A phenylalanine sits in the middle of a loop flanked by arginine and lysine, offering an aromatic ring on a largely positive surface. The loop belongs to our target, a glyoxalase-like domain-containing protein from Pseudonocardiaceae.

Target sequence: MSPIGMTTTATGTPCWLEISTPDPAATKRFYSALFGWEFEGAVATLFGDPVAGVRHEPEAALGWTPYLSISDFAETAARAKRYGGKLIGEPDPEGRSLLRDPAGTRVGLCVPSQAWRFTAGVPGSLVWAELVTARATLADRFYGAVFGHEQRQFGDGRKFDYVVWYSGGESVLARVRMALDTPPDVPARWIAQFAVDPDLGFEATLGRARRLGARLRFKPYTSALGRVAVLSDPLGTRFAIIDPEAADESAWGAGSDDPYDD

Starting 88-residue minibinder: MLTEKEIKEIIKALIEALAELSEEMTPEEVEDEILDFYGVKNIEELVKYLKKNEYTKEDILRSMFNGVFPGGPPFSDEEYEAFKEKTE

Here is the predicted structure of the unmutated complex.
């Protein structure tokens, strides 16, 4: 058992989450007001439990970046390079590093340590993350090869092309192909989904986000994991809120690798 | 064949129609999403992009709809037909 709190032992599972922002103070104000996060320096907490980090990037808002658990940095970095990824920057003192995947999107690497803690799956924290990309097949190939994710296709593969990635039999992330007719050079991004407080509910949380300056990116919809609204925060970073109590397991349709579904 | 002025007028009309069809998004939110969908900074850049790539009115209509109402379970062909009716 790892003494580092909520870091998972399964390779390729989210073990940290970080937002890159040119204005940490504005970012902290927004997410504090929306989710009740408190900050210990660059670390957001709920009731003392770490839920995310804030990274100052003065010249670019890079968005939310998930960090994925790995067992061996050198081995993972070598696989990433073989499949078109590139290391960026130096590893931090916590043993976390950043990669750029072949489509140019950042993803983090985390070797679990004794001191590390990450809380997810509770109200106000990360529940899900999706990579939205025009290069969906490239993403499947890279993340599958580097992190060992098993993959299951949902949707028709054309209008709705959604692949769930699995580690150790558990769903850990997804990627979704960008909408039809998206220009080929539009950059991919991660959309982190944060659980609403069930005592407030989805609509009240959405209304609060918009009063705080968030903008709605799509009409809210129901997914297999819950009722979702995709937003941009006041600085333009995409994220989502999700109400897991309103999930519709049939919303994605049958998976393409289901052995019992014809 | 479309001029930049014609393209700009089409874009503005479609933004209003898409906002109305969405029932929840403001025209400003629709514009922001459209600019992001095409990977451009503002309407002037969008006009130049669409002109350079020789978009027809039908191309603009379809691609802007898909940019705001991406495919999959929450959206349907009925929504696209309703959008087409609003742009007549």
């Amino acid at each position: 058992m790892s003494p580092i709190g909520m870091t998972t032992t399964a390779t390729g599972t989210p073990c940290w989450l970080e937002i890159s922002t040119p204005d940490p103070a504005a970012t902290k104000r927004f997410y504090s007001a929306l989710f009740g996060w408190e900050f210990e320096g660059a670390v957001a907490t709920l009731f003392g439990d770490p839920v995310a980090g804030v990274r100052h990037e003065p010249e670019a808002a890079l968005g939310w970046t998930p960090y994925l658990s790995i067992s061996d940095f050198a081995e993972t970095a070598a696989r990433a390079k073989r499949y078109g990824g590139k290391l960026i920057g130096e590893p931090d003192p916590e043993g976390r590093s950043l990669l750029r995947d072949p489509a140019g999107t950042r993803v983090g690497l985390c070797v679990p340590s004794q001191a590390w803690r990450f809380t997810a799956g509770v109200p106000g924290s990360l529940v899900w993350a999706e990579l939205v990309t025009a290069r969906a097949t490239l993403a499947d190939r890279f993340y599958g090869a580097v992190f060992g994710h098993e993959q299951r296709q949902f949707g028709d593969g054309r209008k709705f092309d959604y692949v769930v990635w699995y580690s150790g039999g558990e769903s850990v992330l997804a990627r979704v192909r960008m909408a039809l007719d998206t220009p080929p050079d539009v950059p991919a991004r991660w959309i982190a989904q944060f659980a609403v407080d069930p005592d407030l509910g989805f609509e009240a949380t959405l209304g609060r986000a918009r009063r705080l300056g968030a903008r709605l990116r799509f009409k809210p919809y129901t997914s297999a994991l819950g009722r979702v609204a995709v937003l941009s925060d006041p600085l333009g970073t995409r994220f989502a809120i999700i109400d897991p109590e309103a999930a519709d397991e049939s919303a994605w349709g049958a998976g393409s690798d289901d052995p019992y579904d014809d | 064949m479309l001029t930049e002025k014609e393209i700009k007028e089409i874009i503005k009309a479609l933004i209003e129609a898409l906002a109305e069809l969405s029932e929840e998004m403001t025209p400003e939110e629709v514009e922001d999403e459209i600019l992001d969908f095409y990977g451009v900074k503002n309407i002037e850049e969008l006009v130049k992009y669409l002109k350079k790539n020789e978009y027809t009115k039908e191309d603009i209509l379809r691609s802007m709809f898909n940019g705001v109402f991406p495919g999959g379970p929450p959206f349907s062909d009925e929504e696209y037909e309703a959008f087409k009716e609003k742009t007549e």

That phenylalanine is Phe218, and the binder's acidic helix 2 lies against the target arginines nearby. Every structure and binding effect here is computed rather than measured. Each round is compared with the incumbent, the best design so far.

## Round 1: E24Y

E24Y sharply decreases predicted affinity. The binder's loop residue Glu24 rests on target Pro220 and makes a backbone hydrogen bond to Arg210. The tyrosine variant has no reliable pose, so its contacts cannot explain the drop.

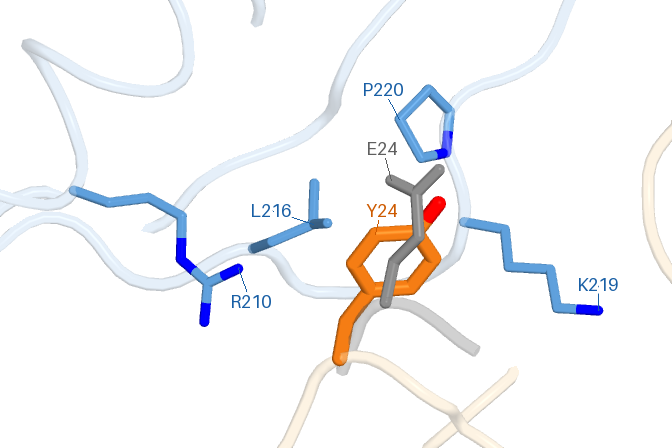
E24Y near Arg210 and Pro220, with the old side chain gray, the new one orange and target residues blue. Here and below, any dashes link polar atoms that lie close in one sampled model; the text goes by what most predictions agree on, which may be fewer bonds.

## Round 2: P73E

P73E ranks worse. Pro73, in a binder loop, sits against target Phe160 and Ala251. Glutamate may be a poor fit for those nonpolar neighbors, though the model cannot place this variant with confidence.

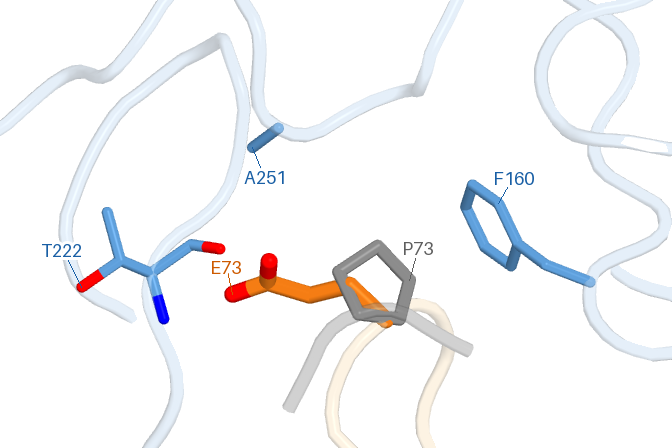
P73E with Phe160, Thr222 and Ala251.

## Round 3: E29F

E29F is predicted to destabilize the complex severely. Glu29, on helix 2, forms a salt bridge with target Arg210, hydrogen-bonds to the Leu216 backbone and touches Arg215. Phenylalanine can make neither polar bond, which may be why no dependable pose emerges.

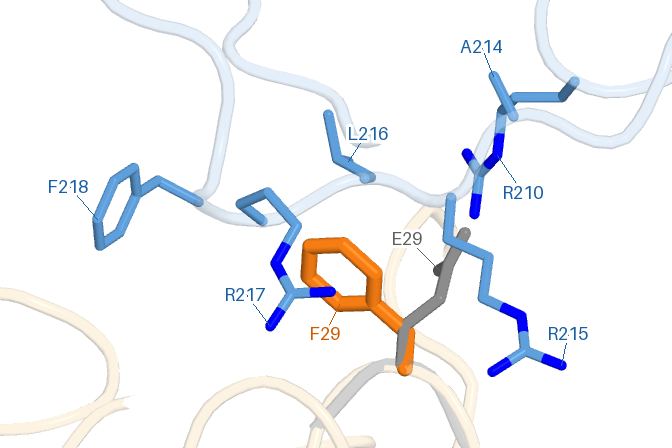
E29F laid onto the earlier pose, near Arg210, Arg215 and Leu216.

## Round 4: D36E+Y49H

The predicted effect of D36E+Y49H is strongly negative. Asp36 on helix 2 pairs with target Arg189 and Arg238, while Tyr49 on helix 3 leans on Pro183. The variant's placement is uncertain, and either the longer acid or the smaller ring could be responsible.

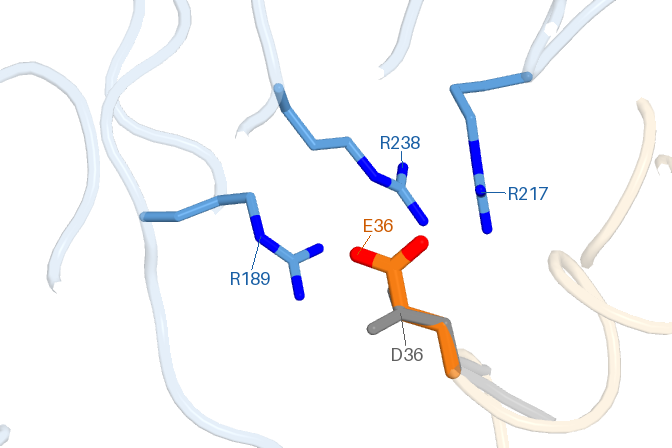
D36E laid onto the earlier pose, with Arg189, Arg217 and Arg238.

## Round 5: P73Q

P73Q increases predicted affinity and becomes the incumbent. Position 73 trades target Phe160 and Ala251 for Tyr221, and the binder's Pro74 takes over the Phe160 contact. Glu28 also gains a backbone hydrogen bond to target Arg215. Glutamine and glutamate are similar in size, so charge probably separates this result from round 2.

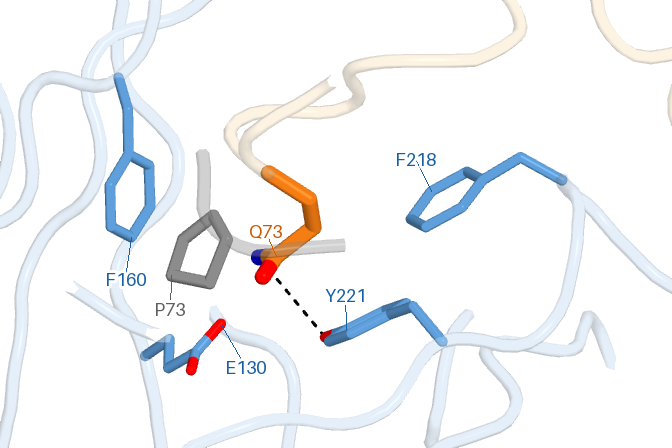
P73Q near Phe160 and Tyr221, with the old binder laid onto the new pose.

## Round 6: E24Y+D32E+F37Q+F69Y

E24Y+D32E+F37Q+F69Y ranks better, and all four carry forward. Glu24 lay close to the like-charged target Glu203. Tyr24 instead hydrogen-bonds to Glu203 and Arg227, and nestles against Leu206, Leu216 and Pro220. On helix 2, the longer Glu32 bridges both Arg215 and Arg217, where Asp32 paired only with Arg217 in the incumbent.

Gln37 merely grazes the target's Asp181 to Pro183 stretch that Phe37 covered, and loop residue Tyr69 keeps its predecessor's contact with Lys219. Target Asp181 exchanges binder partners, from Arg62 and Ser63 to Tyr38 and Tyr55. No single substitution can claim the gain, and E24Y alone ranked far worse in round 1, so its value seems to depend on context.

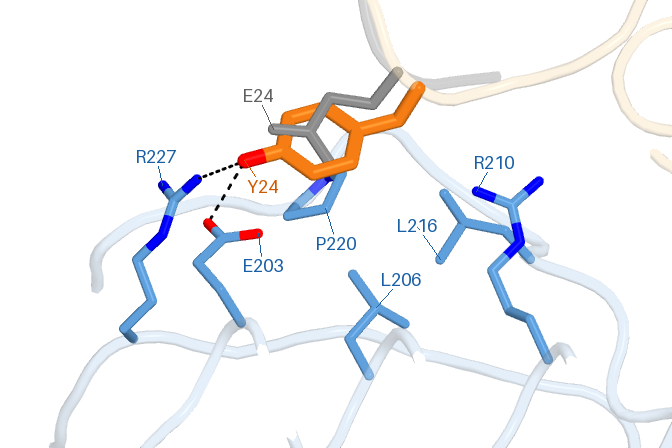
E24Y among Glu203, Leu206, Leu216, Pro220 and Arg227.

## Round 7: M25Y+Q37S+P70Y+P74V

M25Y+Q37S+P70Y+P74V is predicted to impair binding greatly. In the binder's loops, Tyr25 gives up methionine's contact with target Arg217 and bonds to the Lys219 backbone, Tyr70 reaches beyond Phe218 to Glu130 and a hydrophobic patch, and Val74 leaves Phe160 for Lys219. Ser37 stays peripheral. Tyr24 and Tyr38 each lose a hydrogen bond, so the new contacts may come at the expense of the existing fit.

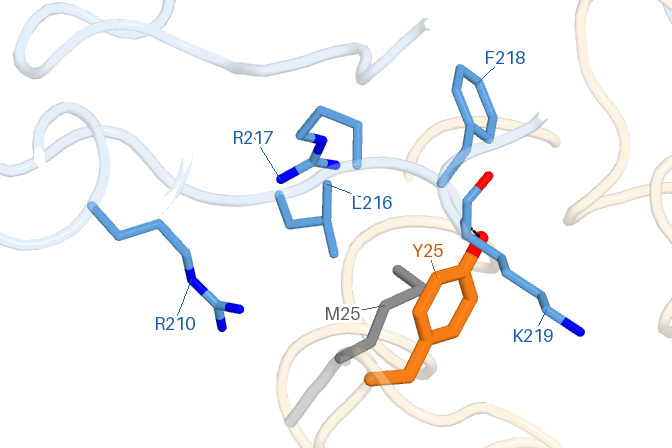
M25Y beside Leu216, Arg217, Phe218 and Lys219.

## Round 8: Y38K+N66Q

Y38K+N66Q is predicted to stabilize the complex, making it the new incumbent. Lys38 on helix 2 replaces a hydrogen bond to target Asp181 with a salt bridge. Gln66 on helix 4 brushes Arg158, Lys159 and Ala179, where Asn66 had no consistent partner. The charge pair is a plausible cause, but neither change is tested alone.

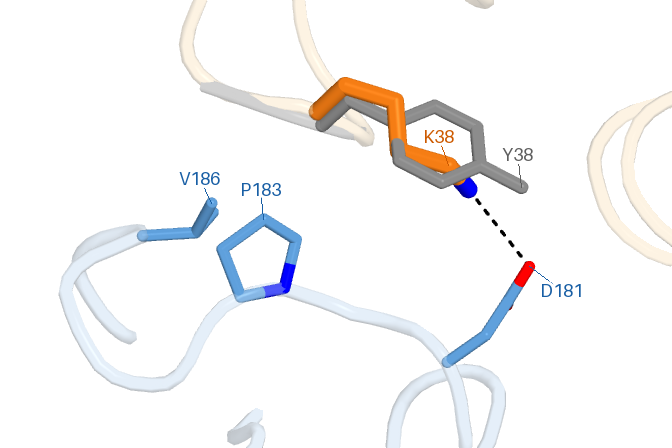
Y38K with Asp181, Pro183 and Val186.

## Round 9: E33D

E33D leaves predicted affinity about the same and is not kept. Glu33 on helix 2 forms salt bridges with target Arg217 and Arg238. The shorter aspartate loses both but still touches Arg217 and Phe218. The binder's Pro70 gains contact with Phe218, perhaps compensating.

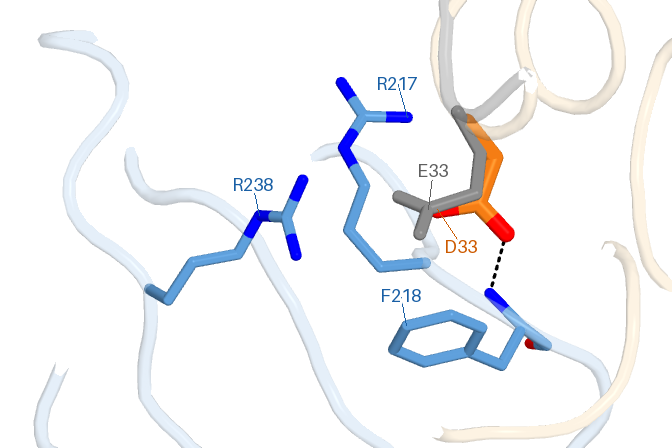
E33D with Arg217, Phe218 and Arg238.

## Round 10: M25S+E29Q

M25S+E29Q ranks far worse. Met25 lies along target Leu216, Arg217 and Phe218, whereas serine hardly reaches Leu216. Gln29 stays against Arg215 but loses the Arg210 salt bridge and the Leu216 hydrogen bond, and Glu32 lets go of Arg217. Lost packing and lost charge could both contribute.

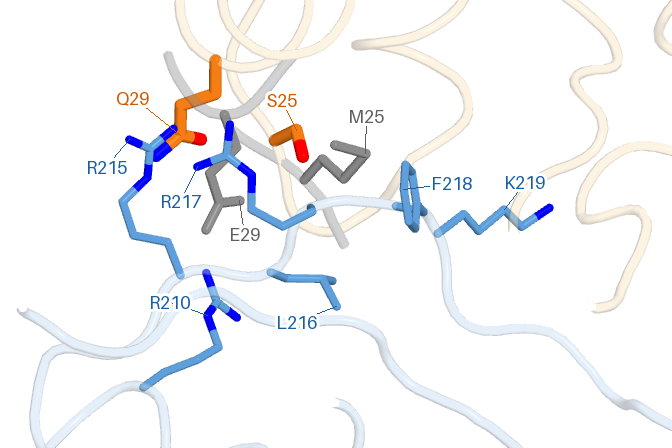
M25S+E29Q near Arg210 and the loop from Arg215 to Lys219.

## Round 11: L21I

With L21I the predicted effect is neutral, and the incumbent stays. Both side chains only skim target Lys219 from helix 1, so there is probably little to gain or lose.

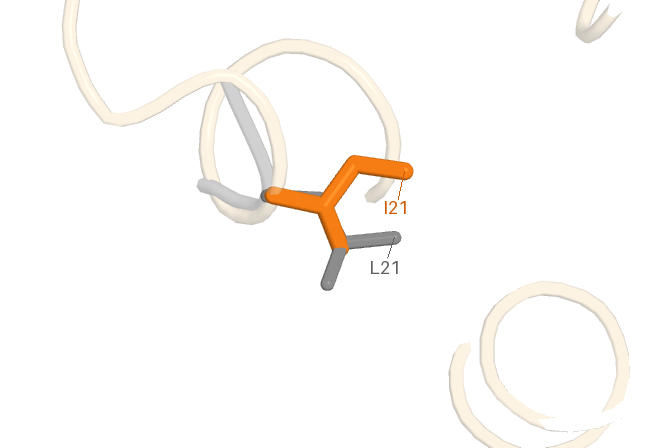
L21I, with no target residue close enough to draw.

## Round 12: E29W+E33W

Predicted affinity decreases steeply with E29W+E33W. Two bulky rings replace the glutamates that pair with target Arg210, Arg217 and Arg238. No trustworthy pose results, which fits round 3's response to an aromatic at position 29.

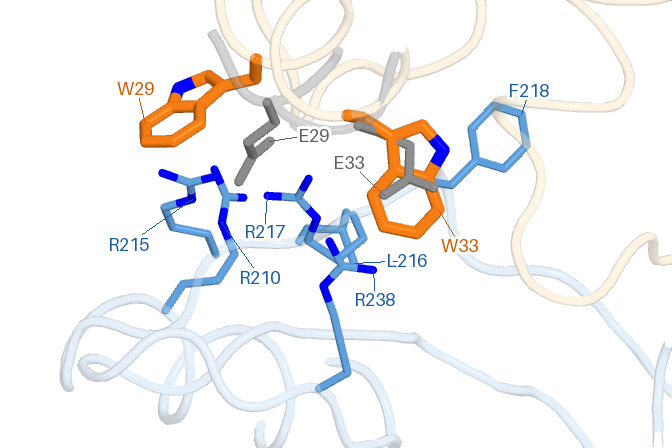
E29W+E33W near Arg210, Arg217, Phe218 and Arg238.

## Round 13: E29V+Q37L

E29V+Q37L is predicted to impair binding. Val29 touches target Arg215 and Arg217 but cannot make glutamate's polar bonds, while Leu37 remains marginal, like glutamine. The binder's Tyr24 and Met25 also lose contacts. The missing carboxylate is the likelier cause, since every variant without it has ranked lower.

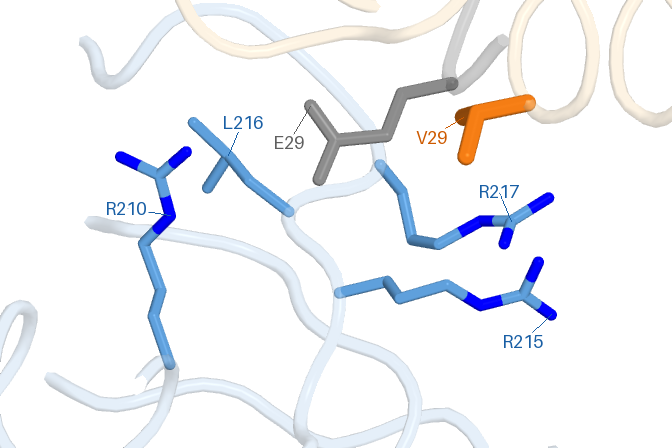
E29V with Arg210, Arg215, Leu216 and Arg217.

## Round 14: S22D

S22D ranks worse. Like serine, aspartate on helix 1 rests against target Lys219, and no salt bridge forms. Farther away, the binder's Gln73 loses Phe160 and Asp77 loses its pairing with Lys159. The local contacts do not explain these shifts.

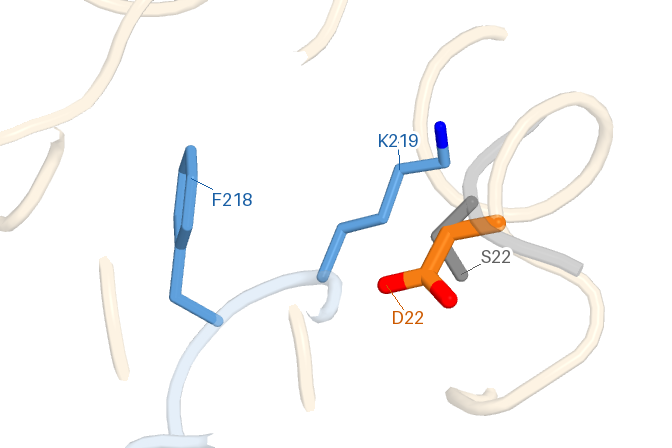
S22D beside Phe218 and Lys219.

## Round 15: V68I

V68I is predicted to improve binding and is kept. Val68 on helix 4 only brushes target Phe218 and Lys219, whereas Ile68 makes a backbone-to-backbone hydrogen bond with Lys219. The binder's Pro70 settles onto Phe218 as Gln73 leaves Phe160. Since the new bond uses no side-chain atoms, the extra carbon probably helps by repositioning the chain.

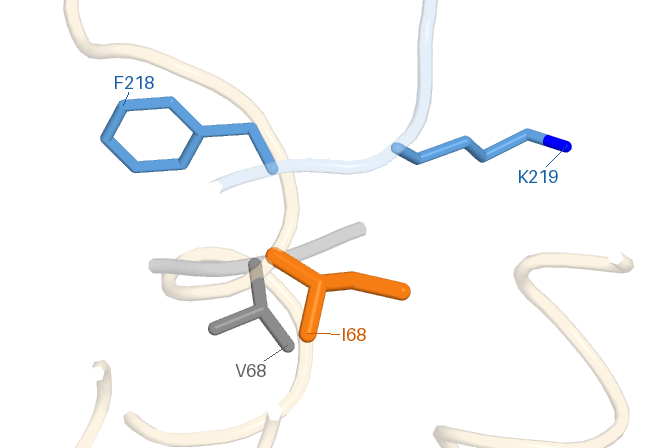
V68I beside Phe218 and Lys219.

## What the target wants

The best design combines E24Y+D32E+F37Q+Y38K+N66Q+V68I+F69Y+P73Q. It ranks far better than the start, and its interface is predicted with confidence.

Final sequence: MLTEKEIKEIIKALIEALAELSEYMTPEEVEEEILDQKGVKNIEELVKYLKKNEYTKEDILRSMFQGIYPGGQPFSDEEYEAFKEKTE

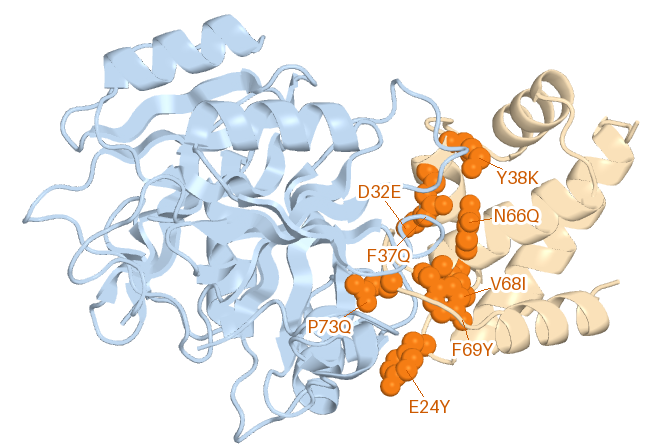
The final complex, with the target pale blue, the binder pale orange and substituted side chains as orange spheres.

The predictions favor an acidic helix 2 facing the target's arginines. Glu29 has the strongest support, pairing with Arg210 and bonding to the Leu216 backbone. Glu28, Glu32, Glu33 and Asp36 complete the network, and position 33 tolerates either acid. Target Asp181 takes the opposite charge, supplied by Lys38.

Around target Phe218, the favored binder packs with Met25 and Pro70, bonds to Lys219 through the Ile68 backbone and sets a neutral Gln73 against Tyr221. Its Tyr24 spans Glu203 and nearby nonpolar residues, though tyrosine is favored there only alongside other changes.

The predictions argue against removing the charge at position 29 or adding acids at 22 and 73. Replacing Met25 or lengthening Asp36 also looks risky, although those changes were tried only in combination.